Engineer: What is the starting design, and how does it sit?

The target is a Sphingomonas CENP-V/GFA domain-containing protein: MSGLTASCACGAVTVTVPRRPDYINDCNCSLCTKLGTTWVYYAPDELIVDETGLDSFVRSDLAEAFLRTFRCAHCGCVTHWRLIRPYDPPRAGVNAQLFEPGVLDGIEVRLVDGRSW

The binder is a nanobody, numbered sequentially along its chain: QVQLQESGGGLVQAGGSLRLSCAASGRTSSLNTMGWFRKAPGKEREFVAAINLSRDRTYYADSVKGRFAFSRDNAKNTVYLQMNSLKPEDTAVYYCVAVGFPFGFTRYEDEYYYWGQGTQVTVSS

Backbone model:
């Protein structure tokens, strides 16, 4: 019964996941840098979130976009992403910044070089 | 499912060269990154090199930069690792690795979903 919940600043959107993540991904690509996001990954069916009414976007600066990014329509916080193409392994990402302070303490941060990739 | 088959390993004297090959088969359109890790006796597996299949960008471990060169045959889903100026310290089992997830370059072995069986490279002095 011990899930973890991330929430946007205004509280309208919550994303619940079943366990502490194994690591946090800190991607240096331009979008992640400009958004200030870091990511934790789960299987797509492990995210419990009501996506009704959320804003979303697909990056327009890539030739082949691969994910859709969601955000709260009221406060603008980026909450999670979903794949729009099939990849192995299938994953979904949750914005690690949306967990309350302390929830992710001690979890390894891994640098991902998205800028050079 | 993707299968990876390595070839090109063997015994070579220090200063020599080998070229490793890795052929990917199966649902290869789902792949975005291919690369190589190696495991020497008594050492942890270490990252060697990777290539972004969409952009032909390559990354190398510091220990092999300038000596190893990555290339690919775009038509055959095959990547190559040219290993020059080999040293006894390069002796290891070399594993071809691959992953479809396109979220940047990573040196962490648990981000690579597909693994080949490995090919032995032995560098004698």
């Amino acid at each position: 019964m011990s899930g973890l919940t991330a929430s946007c600043a205004c509280g309208a959107v919550t994303v619940t996941v079943p366990r502490r993540p194994d690591y946090i991904n800190d991607c240096n690509c331009s979008l992640c840098t400009k958004l200030g996001t870091t990511w934790v990954y789960y299987a797509p069916d492990e995210l419990i979130v009501d996506e009704t009414g959320l804003d979303s976007f697909v990056r327009s600066d890539l030739a082949e976009a691969f994910l859709r990014t969601f955000r709260c329509a009221h406060c603008g916080c980026v909450t999670h992403w979903r794949l729009i193409r099939p990849y192995d392994p299938p994953r979904a990402g949750v914005n690690a910044q949306l967990f309350e302070p302390g929830v992710l303490d001690g979890i390894e941060v891994r640098l991902v070089d998205g800028r050079s990739w | 499912q993707v299968q990876l088959q390595e070839s090109g390993g063997g015994l070579v004297q220090a200063g020599g060269s080998l070229r490793l090959s890795c052929a990917a088969s199966g649902r290869t359109s789902s792949l975005n990154t291919m690369g190589w890790f190696r495991k020497a006796p008594g050492k942890e597996r270490e990252f060697v090199a990777a290539i972004n299949l969409s952009r032909d960008r390559t990354y190398y471990a510091d220990s092999v930069k300038g000596r190893f060169a990555f290339s690919r045959d775009n038509a055959k889903n095959t990547v190559y690792l040219q290993m020059n100026s080999l040293k006894p310290e390069d002796t290891a089992v070399y594993y071809c690795v691959a992953v479809g997830f396109p979220f940047g370059f990573t040196r962490y072995e648990d981000e690579y979903y597909y693994w080949g069986q490995g090919t032995q490279v032995t560098v004698s002095s």

Analyst: CDR3 makes most contacts. Its F101 and F103 lie against an aromatic patch around target W81, while its D110 and E111 pair with target R110. CDR1 and CDR2 meet target W117. Every structure and binding effect here is computed rather than measured.

Engineer: Is predicted binding up, down or flat with I51H in CDR2?

Analyst: Flat, so the baseline stays. Isoleucine has no steady target contact, and histidine only grazes target W117. Binder T106 gains contact with that tryptophan, while binder F105 loses a backbone hydrogen bond to target D113.

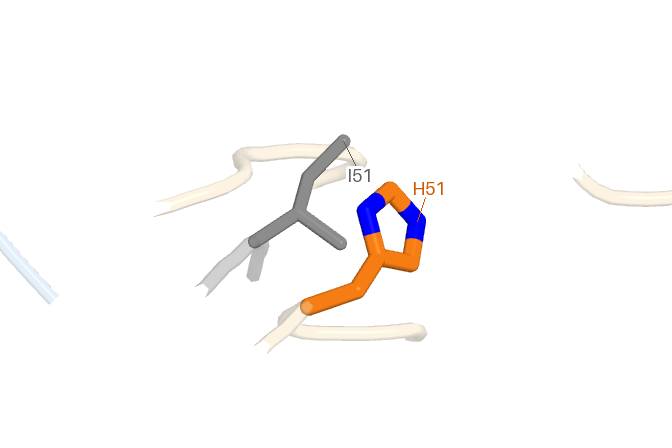
I51H, with no target residue near enough to draw; close-ups show old side chains gray, new ones orange and target residues blue. Throughout, dashed lines are the polar contacts of just the one model drawn; the text counts only contacts that most of the models share.

Engineer: Does the CDR3 variant G104A, Y108F, D110Y gain or lose affinity?

Analyst: It is predicted to lose heavily, with no reliable pose. In the baseline, G104 skims the target, Y108 rests against target R110, and D110 forms a salt bridge to it. Removing that charge may hurt, but the substitutions cannot be separated.

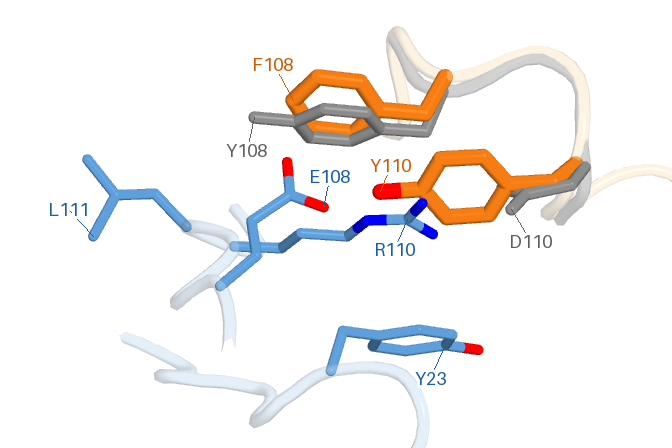
D110Y and Y108F overlaid on the baseline pose, near target Y23, E108 and R110.

Engineer: How would you classify E111R in CDR3?

Analyst: Strongly detrimental in the prediction, leaving the pose uncertain. The glutamate hydrogen-bonds to target Y23 and pairs with target R91 and R110. An arginine between those positive charges probably suffers repulsion.

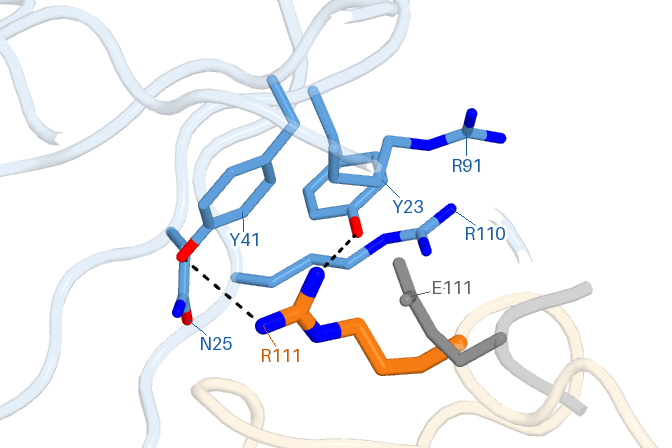
E111R with target Y23, R91 and R110.

Engineer: Which way does binding go with G100A, P102R and D110G, all in CDR3?

Analyst: Sharply down, by prediction, without a dependable pose. G100 normally shares a backbone hydrogen bond with target D88, and P102 touches target F66 and Y87. The loop may change shape, and the bridge from binder D110 is again removed. No single cause is isolated.

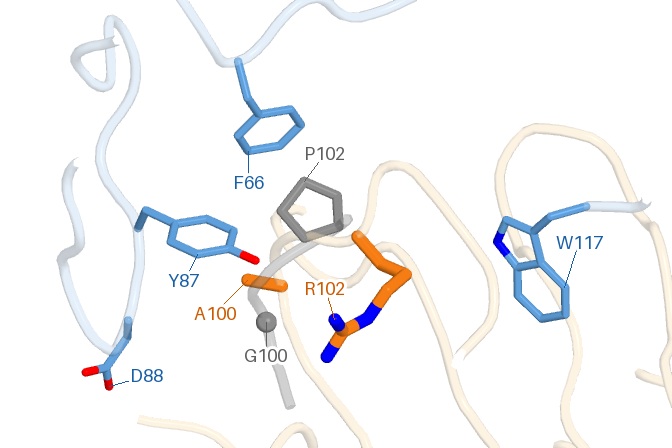
P102R and G100A with target F66, Y87 and D88.

Engineer: Is affinity gained or lost with S30D, Y59F and Y113G, one in each CDR?

Analyst: A loss is predicted, and the pose is unresolved. Binder S30 and Y59 make only glancing contacts beforehand. Aspartate could repel nearby target D88, while glycine removes a ring lying against target D88 and P89.

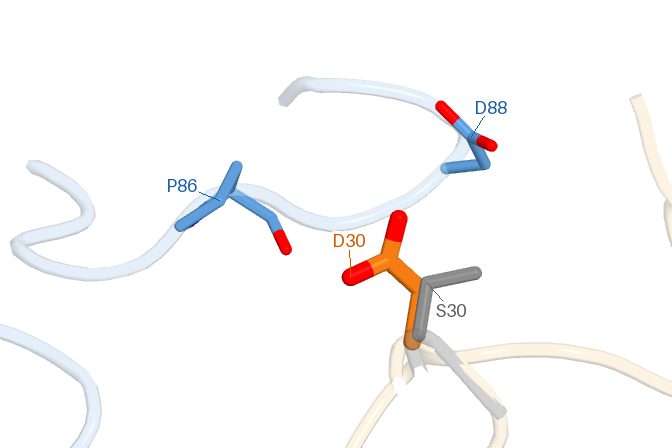
S30D overlaid on the baseline pose, beside target P86 and D88.

Engineer: Are Y59Q in CDR2 and V99H in CDR3 enhancing, neutral or detrimental?

Analyst: Neutral, as modelled. Glutamine settles against target W117, which tyrosine only brushes, and binder A50 and R57 join it. Histidine gives up valine's faint contact with target D88 and P89. The baseline is unchanged.

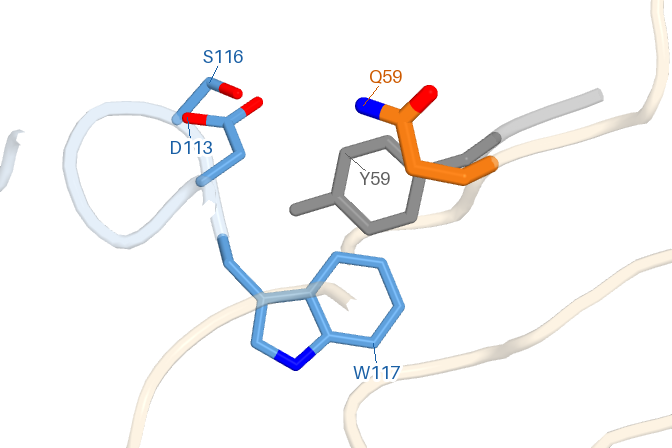
Y59Q with target D113, S116 and W117.

Engineer: Up, down or flat for P102M and Y113L in CDR3?

Analyst: Predicted binding is up, and this becomes the baseline. Methionine meets target W117, whereas proline faces target F66 and Y87; its flexible nonpolar chain plausibly suits the tryptophan ring. Binder N32 takes up contact with F66. Leucine keeps tyrosine's contacts with target D88 and P89. Neither substitution is tested alone here.

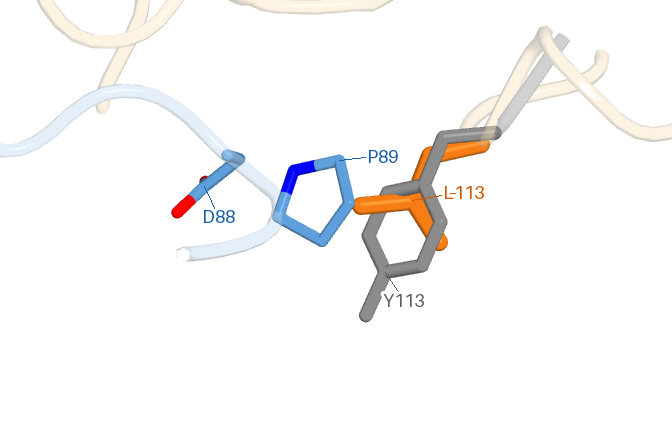
Y113L with target D88 and P89.

Engineer: Does affinity rise or fall with T33S in CDR1, Y59R in CDR2 and Y108S in CDR3?

Analyst: It is expected to fall. Arginine adds a salt bridge to target D113 and a hydrogen bond to target S116. However, the serines scarcely reach target W117 and R110, which threonine and tyrosine respectively lie against. That lost packing may outweigh the new polar contacts.

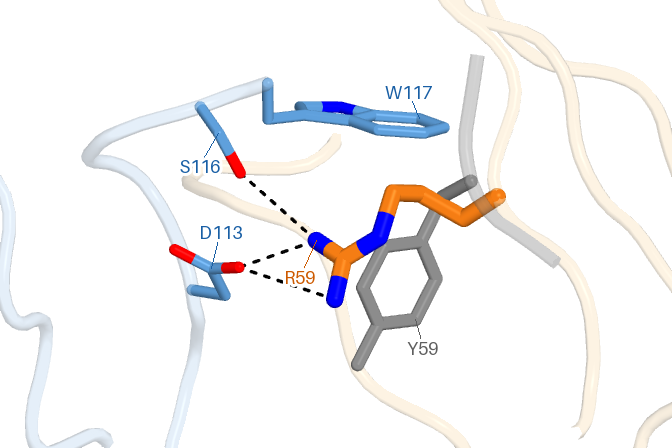
Y59R with target D113, S116 and W117.

Engineer: How do you classify F105Y with L113Y in CDR3?

Analyst: Predicted neutral, so neither is kept. Binder Y105 hydrogen-bonds to target N25 and Y41, but gives up phenylalanine's packing on target W117 and its backbone bond to target D113. This may be an even trade. Binder Y113 touches the same residues as leucine.

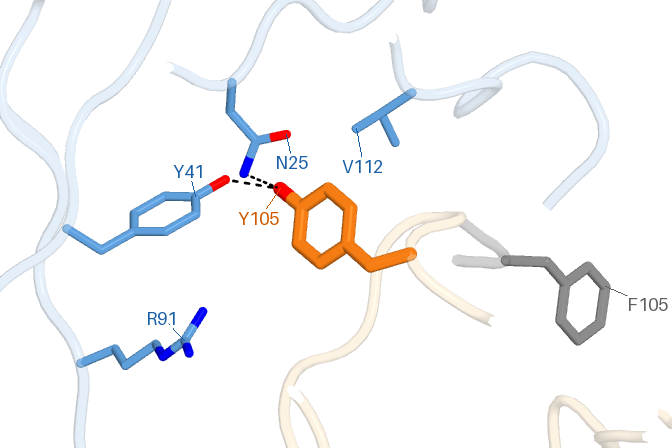
F105Y, with the old binder laid onto the new pose, near target N25, Y41 and V112.

Engineer: Where does binding move with S30A in CDR1, I51H in CDR2 and F105W in CDR3?

Analyst: Up in the prediction, and all three enter the baseline. Alanine loses serine's side-chain hydrogen bond to target D88 but keeps the backbone one. Tryptophan retains contact with target W117 and also packs against target D113, perhaps helped by its broader ring. Histidine again only grazes W117, and is neutral when tried alone earlier.

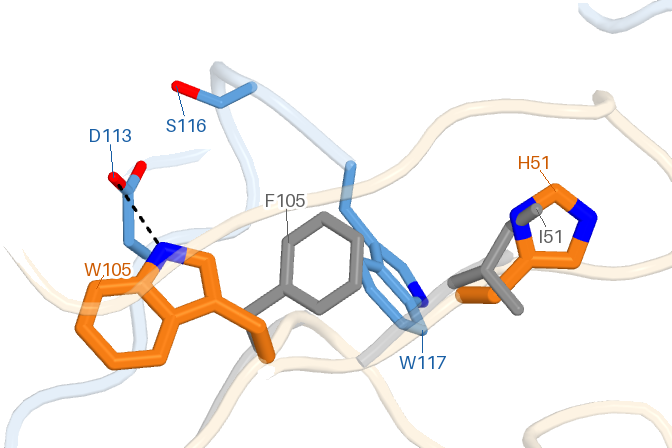
F105W and I51H with target D113, S116 and W117.

Engineer: Does L113Y by itself gain or lose affinity?

Analyst: It gains predicted affinity and is carried forward. Both side chains touch target D88 and P89, and a few contacts elsewhere disappear, so the contacts do not explain the gain. An aromatic ring may fit proline better, although this same substitution brings no net benefit alongside F105Y.

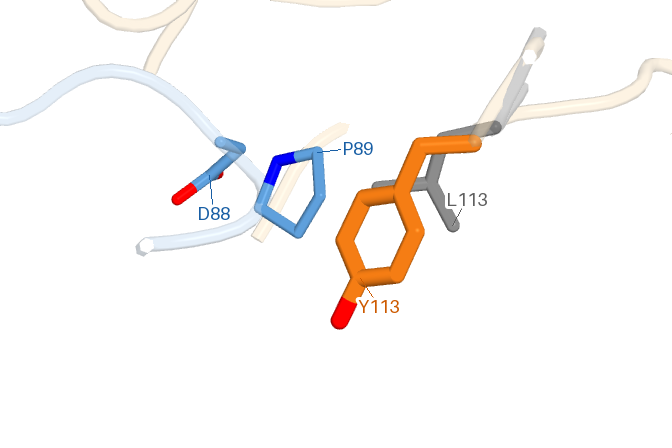
L113Y with target D88 and P89.

Engineer: What class of effect do R27V in CDR1 and Y114E in CDR3 have?

Analyst: Severely detrimental, as computed. Valine loses arginine's salt bridge to target D88 and its hydrogen bond to the backbone of target P86. Glutamate replaces tyrosine's hydrogen bond to D88 with a nearby like charge. Both plausibly make that aspartate's surroundings less favorable.

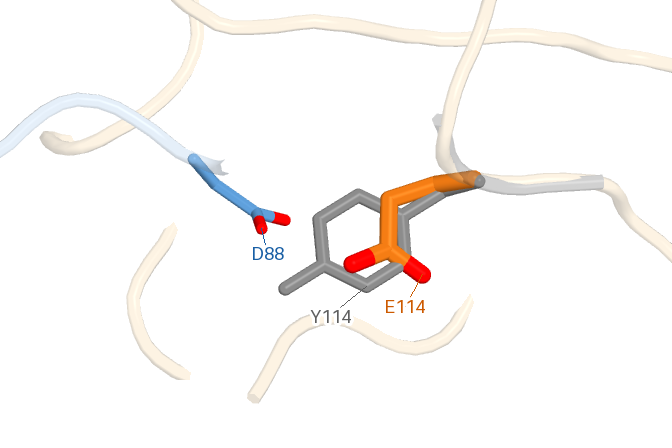
Y114E with target D88.

Engineer: Is Y108K in CDR3 up, down or flat?

Analyst: Far down in predicted binding, with no trustworthy pose. Tyrosine lies against target R110, and aromatic rings pair well with arginine. Lysine removes the ring and probably adds repulsion.

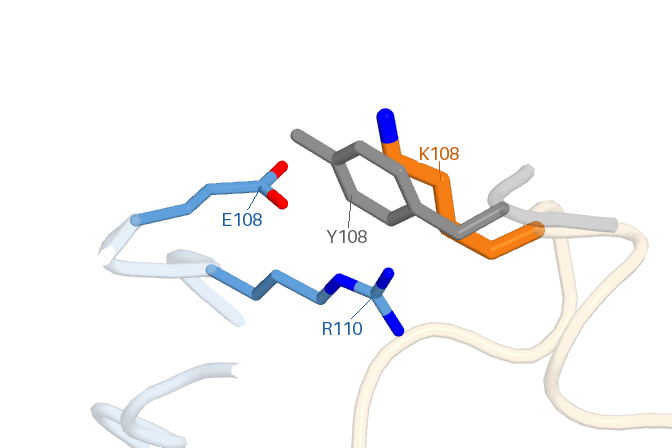
Y108K with target E108 and R110.

Engineer: Do the reversions A30S and W105F gain or lose affinity?

Analyst: They lose predicted affinity. Serine recovers its hydrogen bond to target D88, and phenylalanine bonds through its backbone to target D113 while still touching target W117, so the contacts leave the loss unexplained. The result supports binder A30 and W105 as a pair, without saying which matters.

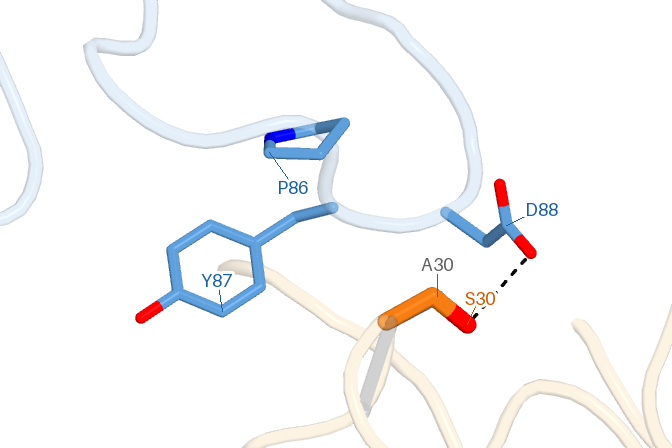
A30S with target P86, Y87 and D88.

Engineer: Are L31M in CDR1 and D110E in CDR3 enhancing, neutral or detrimental?

Analyst: Detrimental, by prediction. Leucine and methionine both just brush target Y87. Glutamate preserves the salt bridge to target R110, but neighboring binder E111 loses its own. The longer side chain may disturb how they share that arginine.

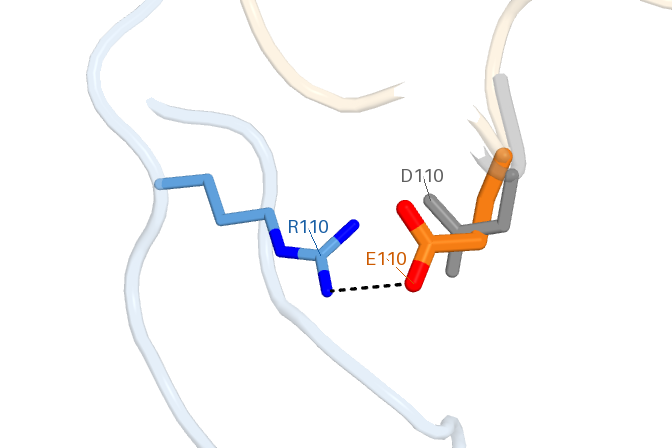
D110E with target R110.

Engineer: Which design is best overall?

Analyst: The baseline carrying S30A, I51H, P102M and F105W. It has a confidently modelled interface and far better predicted binding than the start.

Its sequence is: QVQLQESGGGLVQAGGSLRLSCAASGRTSALNTMGWFRKAPGKEREFVAAHNLSRDRTYYADSVKGRFAFSRDNAKNTVYLQMNSLKPEDTAVYYCVAVGFMFGWTRYEDEYYYWGQGTQVTVSS

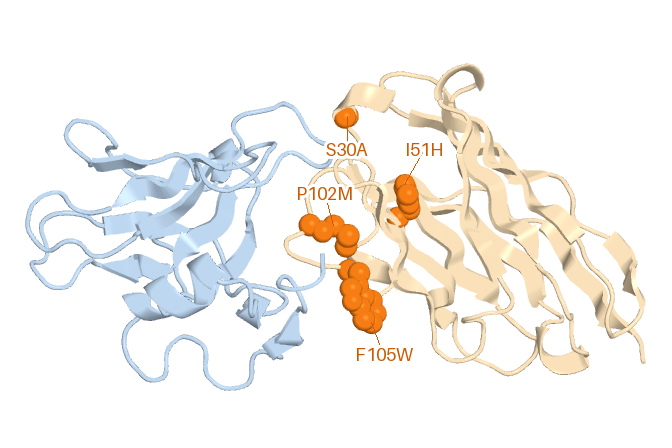
The final complex, with target pale blue, binder pale orange and side chains differing from the start as orange spheres.

Engineer: What does this target want from a binder?

Analyst: The predictions favor an aromatic Y108 with acidic D110 and E111 around target R110. Around target D88 and P89, they favor binder R27, Y113 and Y114, with backbone hydrogen bonds from A30 and G100. Binder F101 and F103 cover the patch around target W81, though neither is varied. Binder W105, T33 and CDR2 gather around target W117. Methionine at binder position 102 belongs to the best combination but has no steady contact there.

The predictions disfavor positive charge at binder positions 108 and 111, and variants that put acids beside target D88, shrink packing side chains, or remove or lengthen binder D110.